# Nanobody design against a PilZ domain-containing protein

Target, a PilZ domain-containing protein from Planctomycetota: MKVKENDSDKRSNARLDLSLEISLPDQNGKTINISASGVYFEVITNDICAFAIGTTHPVKIAAITNTPGFEERKIRLNGNGCIVRSDIKEVTNRGNKLCIALKFKDVLGIVPNDI

Starting nanobody, numbered sequentially rather than by an antibody scheme: QVQLVESGGGLVQAGGSLRLSCAASRSDAIIYIMGWYRQAPGKQRELVADITGRDYLNYADSVKGRFTIARDNAKNTAYLQMNSLKPEDTAVYYCNALILGDSLENLWGQGTQVTVSS

In silico complex, binder last:
Amino acid sequence: MKVKENDSDKRSNARLDLSLEISLPDQNGKTINISASGVYFEVITNDICAFAIGTTHPVKIAAITNTPGFEERKIRLNGNGCIVRSDIKEVTNRGNKLCIALKFKDVLGIVPNDI
Amino acid sequence: QVQLVESGGGLVQAGGSLRLSCAASRSDAIIYIMGWYRQAPGKQRELVADITGRDYLNYADSVKGRFTIARDNAKNTAYLQMNSLKPEDTAVYYCNALILGDSLENLWGQGTQVTVSS
Repeated sequence: MKVKENDSDKRSNARLDLSLEISLPDQNGKTINISASGVYFEVITNDICAFAIGTTHPVKIAAITNTPGFEERKIRLNGNGCIVRSDIKEVTNRGNKLCIALKFKDVLGIVPNDI
Repeated sequence: QVQLVESGGGLVQAGGSLRLSCAASRSDAIIYIMGWYRQAPGKQRELVADITGRDYLNYADSVKGRFTIARDNAKNTAYLQMNSLKPEDTAVYYCNALILGDSLENLWGQGTQVTVSS
């Protein structure tokens, strides 16, 4: 059974596949959630101090919006944020898995992705 | 919860003009994209125009030069000025917005009928 939407709410929640790029060497994070004020993400790193509370990072978030019946819309959000929480969740042979909360310093900018 | 409120549709003779409005109900959400899609009977919904951020405009080829999209950020409102209307423009026009509040959401308005008579 499909999720029903009425005409006044012909929205579907954007199911977002988010990838968070952080301007530290060789590191990509996986976004857990995002709001207007911040992002919660995971990263694997051998440099825990690079993600210490109080550090500031450029943030690039690639998102894909999926609306039934339409092509995917790809967008990129950019800005800067400050780490407010960093927890070690798992130690692996490839590095430490951190779960990080990052508060945005400013409203993230948007550009359309090129095709 | 953010809602989109549409207005401005109606009946107009070919060659005439209409202006559609779409207002977001909540002033504290960040609106990244606003625009219009339209759906004529028996056809798929198609993009008409949108504005991404401040400066990135996109128009369907069929409306370029006739339709203009603009955004009033103080009112969280987008406008679609539709000039030189043709019977082929007859459709239900749906406002669409990509909004970041408590989460990133892709929202649709209720739709407004535009009918262009010959």

All structures and binding changes were computed predictions, not laboratory measurements.

1. The Thr52Ile/Leu98Tyr variant was predicted to gain affinity and became the parent, the design on which further edits were made. In CDR3, Leu98 had rested on target Ile75, whereas Tyr98 met target Leu16 and Thr65 and hydrogen-bonded to the Asn66 and Thr67 backbone and the Thr67 side chain. A ring tipped with a hydroxyl plausibly suited this partly polar site. In CDR2, Ile52 kept threonine's contact with target Pro112 and exchanged Ile110 for Ile75. The pose shifted, with binder Leu104 gaining a backbone hydrogen bond to target Leu16 and binder Tyr32 losing its bond to target Leu108. Neither edit could be credited alone.

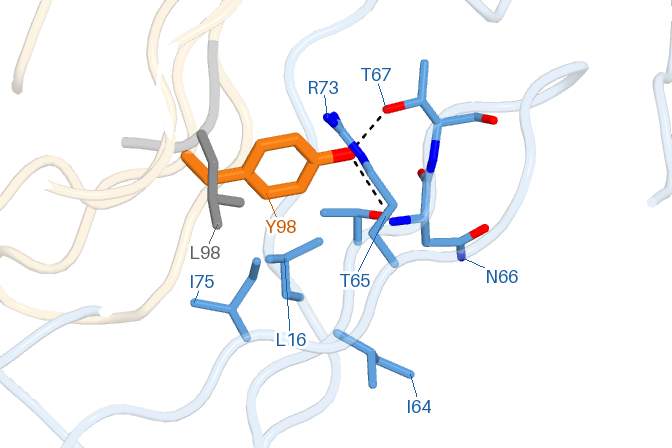
Leu98Tyr, with the old side chain in gray, the new one in orange and target residues including Leu16, Thr65, Asn66 and Thr67 in blue. The close-ups each come from a single predicted structure, whose polar contacts are dashed; some don't hold up in repeat predictions, and the text doesn't count them.

2. For Tyr32Phe/Asp50Ser, the prediction was much weaker binding than the parent's. Binder Tyr32 had lain against target Ile75, Leu77 and Ile110, and binder Asp50 had formed a salt bridge with target Arg73. The edits removed a hydroxyl and a negative charge together, and the variant could not be placed reliably on the target.

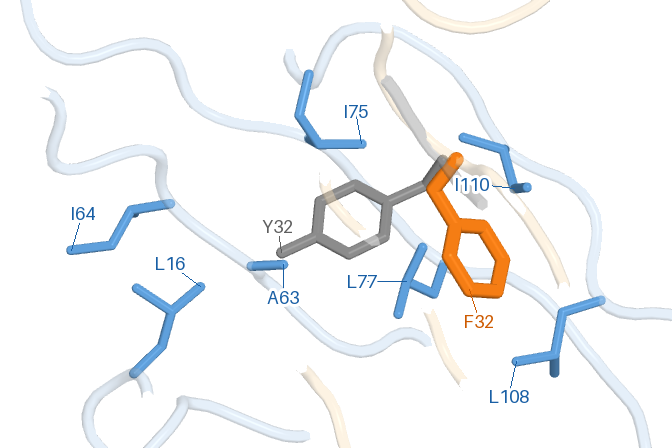
Tyr32Phe laid onto the parent's pose, near target Ile75, Leu77, Leu108 and Ile110.

3. Ser103Asp was dropped, as it was predicted to bind far worse. In CDR3, Ser103 had only grazed target Arg15 and Ile34, while Asp103 lay against that arginine and formed a salt bridge with it. This apparently favorable pairing left the loss unexplained.

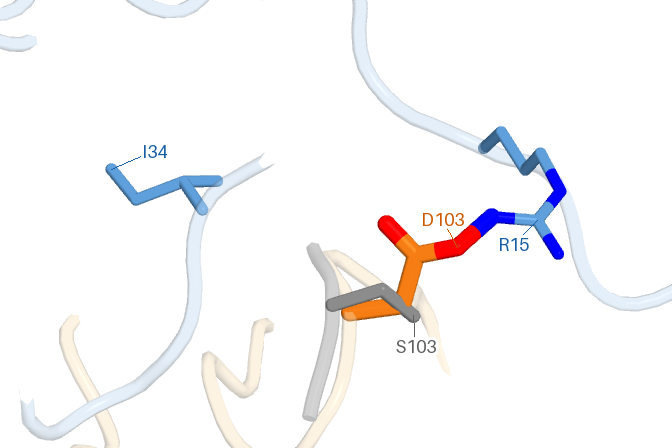
Ser103Asp beside target Arg15 and Ile34.

4. Ile30Trp/Leu107Asn yielded a binder expected to grip the target much less firmly than the parent. In CDR1, Ile30 had touched target Ala36, and the larger tryptophan also reached Ile34, Ser35 and Leu108. In CDR3, Asn107 gave up leucine's contact with target Asn13. The pose moved, and binder Tyr32, Ile33 and Tyr98 lost contacts with target Leu77, Ile75 and Asn66, respectively. Added bulk may have displaced these useful contacts, though neither edit was isolated.

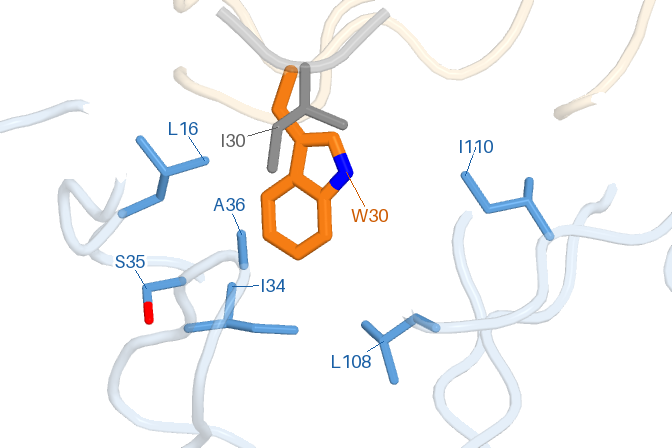
Ile30Trp near target Ile34, Ser35, Ala36 and Leu108, with the parent laid onto the variant's pose.

5. The Asp28His/Gly101Ala variant was predicted to keep about the same affinity and was not carried forward. Binder residue 28 only skimmed target Ala36 with either side chain. Binder Ala101 retained glycine's backbone hydrogen bond to the same residue, suggesting room for a methyl group but no evident use for it.

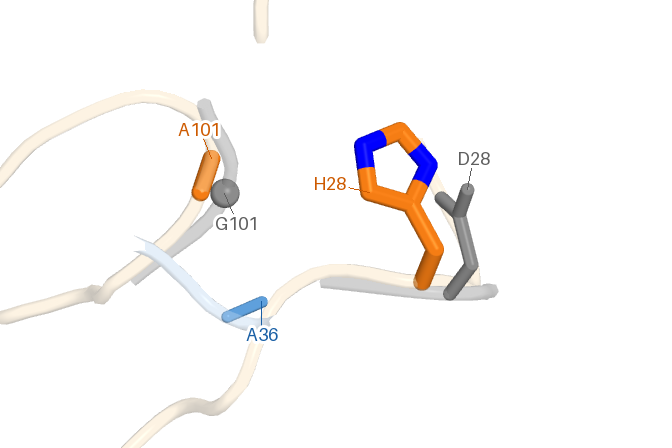
Asp28His/Gly101Ala around target Ala36.

6. With Asn106Val, modelled binding was weaker, and the parent stayed. In CDR3, Asn106 had paired backbone to backbone with target Ala14, whereas valine leaned on target Leu16 instead. The side chain probably influenced how the loop's main chain lay, and a hydrophobic contact seemed a poor trade for the hydrogen bond.

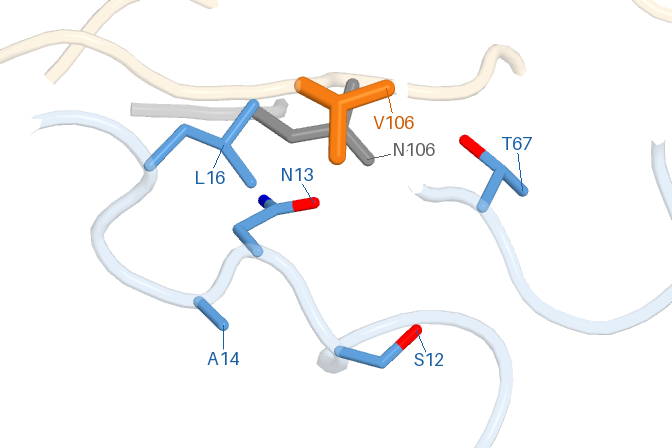
Asn106Val near target Asn13, Ala14, Leu16 and Thr67.

7. Tyr32Asn/Ile52Leu was discarded for a large predicted loss of binding. Binder Tyr32 and Ile52 had together covered target Ile75, Leu77, Ile110 and Pro112, but the variant had no dependable pose. A small polar asparagine may have suited this hydrophobic surface poorly, although leucine's different branching could also have mattered.

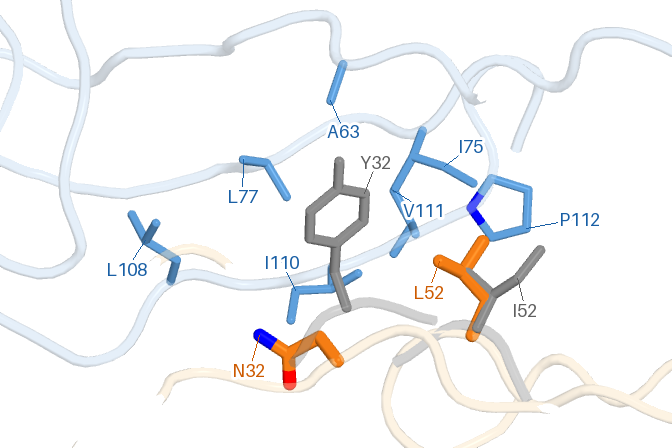
Tyr32Asn/Ile52Leu laid onto the parent's pose, facing target Ile75, Leu77, Ile110 and Pro112.

8. Gly53Asn/Leu100Val/Gly101Ile gave a binder with a far looser predicted grip. Binder Val100 still met target Ser35 and Ala36 but no longer reached Ile34. Binder Ile101 kept the backbone bond to target Ala36, and binder Asn53, like glycine, scarcely met target Ile110. Binder Ile52 gained contacts, but the backbone bond between binder Leu104 and target Leu16 disappeared. A less well seated CDR3 was one possible cause.

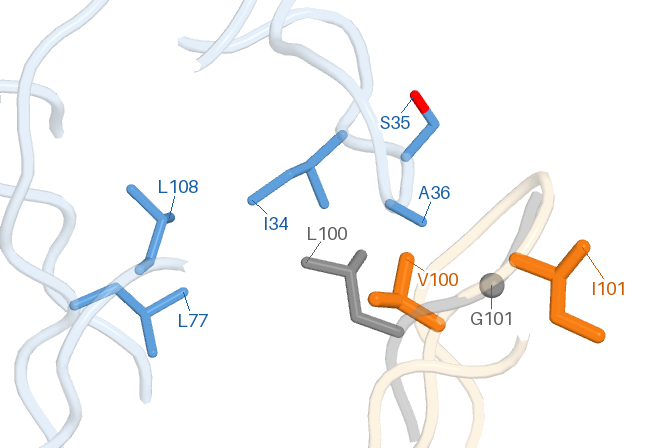
Leu100Val/Gly101Ile beside target Ile34, Ser35 and Ala36.

9. The Gly53Ala/Asn106Ser/Leu107Phe variant was predicted to lose a great deal of affinity. Binder Ser106 bonded to the backbone of target Asn66 instead of Ala14, and binder Phe107 lost the contact with target Asn13. Binder Ala53 remained at the fringe of target Ile110. In the shifted pose, binder Tyr32, Ile33 and Ile52 all left target Ile75, and new contacts with target Val107, Leu108 and Ile110 apparently did not compensate.

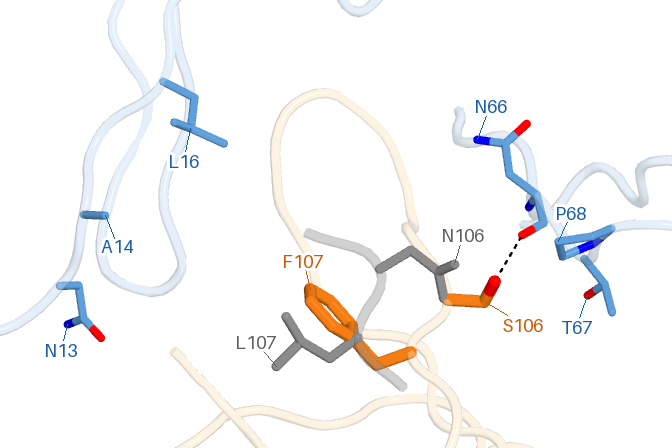
Asn106Ser/Leu107Phe near target Asn13, Ala14, Asn66 and Thr67.

10. For Ile52His/Leu104Arg, computed binding was much worse. Binder Ile52 had sat against target Ile75 and Pro112, while binder Leu104 had both touched target Leu16 and bonded to its backbone. No reliable pose emerged. Both edits put polar or charged groups at hydrophobic contacts, so either could have been responsible.

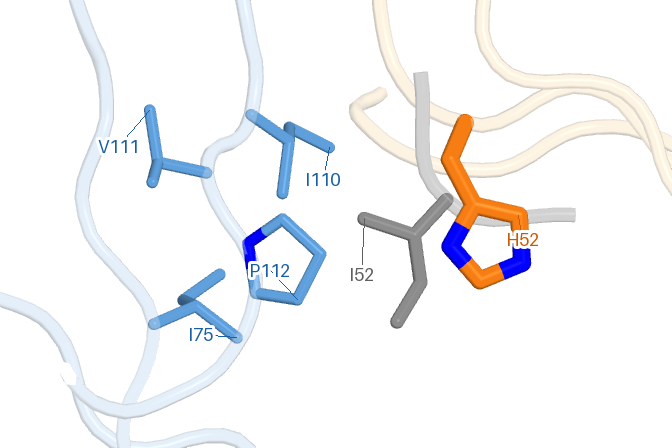
Ile52His beside target Ile75, Ile110, Val111 and Pro112.

11. Ile52Tyr/Tyr98Ser/Asn106Asp was dropped, with far weaker binding predicted. It enlarged the side chain facing target Ile75 and Pro112, removed the tyrosine that reached target Asn66 and Thr67, and added a charge where the binder had paired with target Ala14. With no trustworthy pose, these effects could not be separated.

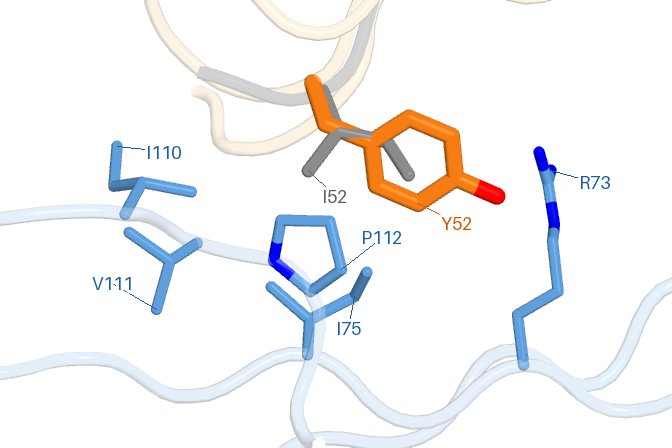
Ile52Tyr laid onto the parent's pose, near target Arg73, Ile75, Ile110 and Pro112.

12. Asp50Ser yielded a binder expected to hold the target much less firmly. Serine could not reproduce the salt bridge from binder Asp50 to target Arg73, and the variant's placement was uncertain. This single edit pointed to the charge pair as an anchor. It could also account for trial 2, leaving the effect of Tyr32Phe unknown.

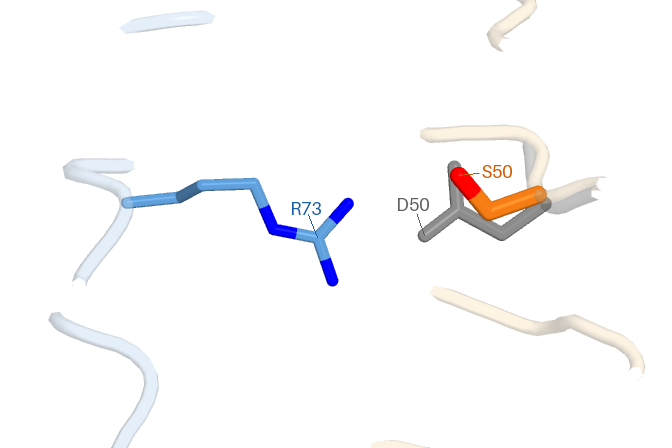
Asp50Ser laid onto the parent's pose, opposite target Arg73.

13. The Gly53Ile variant was predicted to lose affinity sharply. In CDR2, Gly53 had only brushed target Ile110, yet replacing it left no well-defined pose. The loop may have needed glycine's small size or backbone freedom. That would fit the losses with asparagine and alanine here, although those came with other edits.

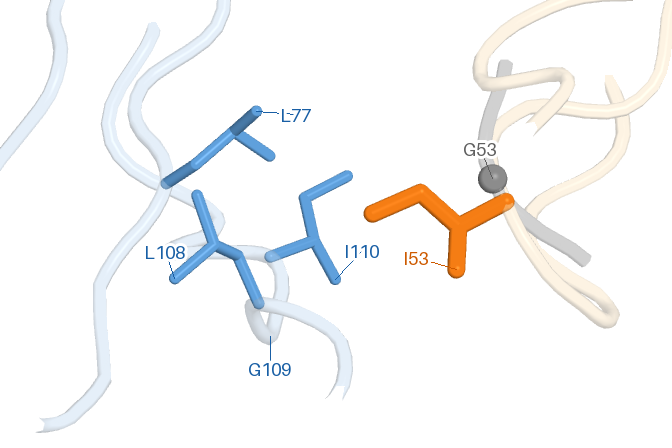
Gly53Ile near target Leu77, Leu108, Gly109 and Ile110.

14. With Tyr32Leu, modelled binding was stronger, and the variant became the parent. In CDR1, Leu32 kept tyrosine's contacts with target Leu77 and Ile110 but not Ile75. Binder Ile33 now met target Arg73, and binder Ile52 reached target Val111. The aromatic ring was evidently dispensable, and a smaller side chain that remained hydrophobic may have let its neighbors settle closer.

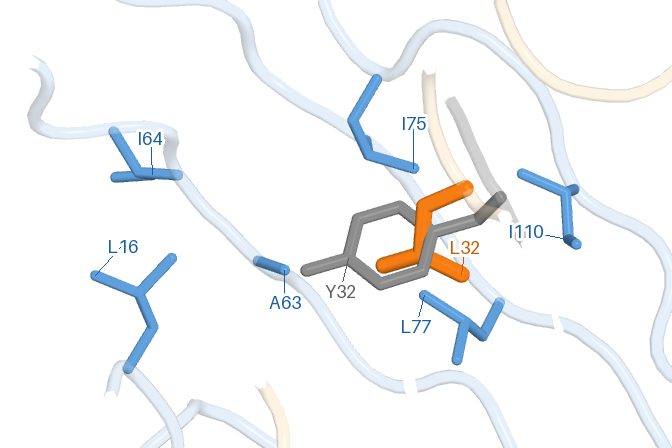
Tyr32Leu among target Leu16, Ile75, Leu77 and Ile110.

15. Ile99Val brought no clear gain or loss in predicted binding, and the parent stayed. Neither side chain at this CDR3 position made lasting contact with the target, consistent with the small effect of removing a methyl group.

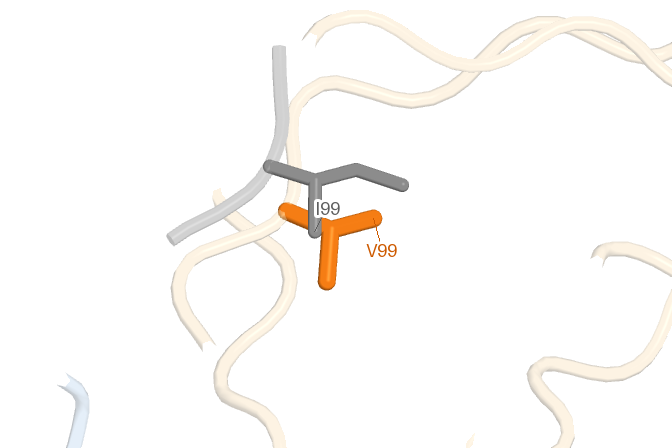
Ile99Val, with no target residue close enough to be drawn.

16. Met34Thr/Arg54Lys/Ile99Val yielded a binder predicted to grip more firmly, and it became the parent. None of these binder positions touched the target consistently, before or after. Elsewhere, binder Arg45 gained contact with target Arg11, and target Ile110 passed from binder Leu32 to binder Ile52. Because Ile99Val alone had been neutral, an indirect effect involving Met34Thr or Arg54Lys seemed likely, but the contacts did not establish a cause.

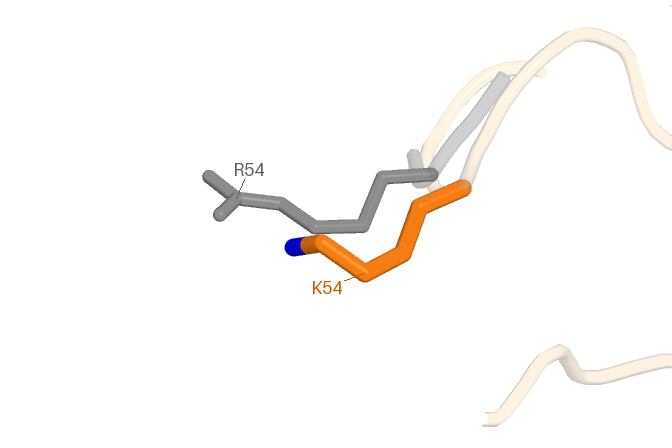
Arg54Lys, with no target residue near enough to be shown.

17. The Ile52Val/Tyr98Leu/Gly101Asp variant was predicted to lose affinity and was not kept. Binder Val52 retained target Val111 and Pro112 but lost Ile75 and Ile110. Binder Leu98 touched only target Thr65, without tyrosine's hydrogen bonds, while binder Asp101 preserved the backbone bond to target Ala36. The shorter reach at 52 and 98 probably outweighed the gains, which included a bond from binder Asn106 to target Thr67, though the added charge could also have contributed.

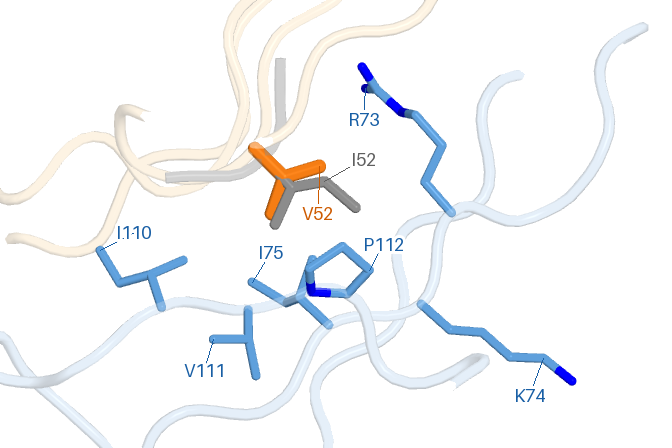
Ile52Val beside target Ile75, Ile110, Val111 and Pro112.

The best design came from trial 16, carried Tyr32Leu/Met34Thr/Thr52Ile/Arg54Lys/Leu98Tyr/Ile99Val, and was predicted to bind far better than the starting nanobody, with a confidently modelled interface.

Final sequence: QVQLVESGGGLVQAGGSLRLSCAASRSDAIILITGWYRQAPGKQRELVADIIGKDYLNYADSVKGRFTIARDNAKNTAYLQMNSLKPEDTAVYYCNAYVLGDSLENLWGQGTQVTVSS

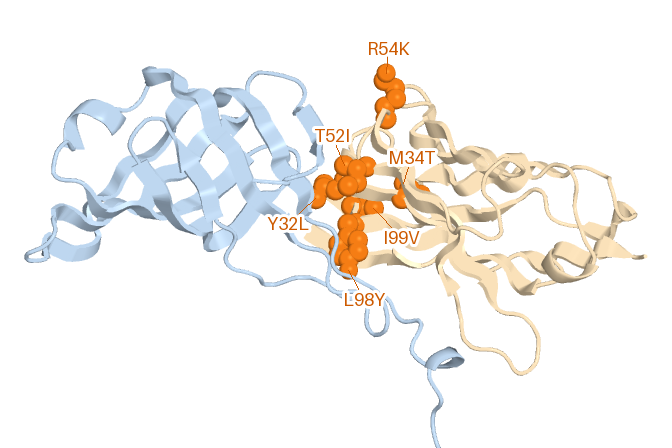
The final complex, with the target in pale blue, the binder in pale orange and side chains that differ from the start as orange spheres.

The predictions favored medium-sized aliphatic side chains, binder Leu32 and Ile52, over the target's hydrophobic surface of Ile75, Leu77 and Ile110 to Pro112. They also favored an acidic residue at binder position 50 opposite target Arg73, and tyrosine at binder position 98 against the target's Thr65 to Thr67 loop, although positions 52 and 98 were never edited alone. In the preferred pose, binder Gly101, Leu104 and Asn106 paired with the backbone of target Ala36, Leu16 and Ala14, respectively, while binder Leu100 covered target Ile34 to Ala36.

Among single binder edits, the predictions argued against removing the Asp50 charge, adding bulk at Gly53, replacing Asn106 with valine, or placing aspartate at 103 despite its salt bridge. Combined edits also suggested avoiding polar side chains at 32, polar or aromatic ones at 52, tryptophan at 30, and replacement of the leucines at 100, 104 and 107.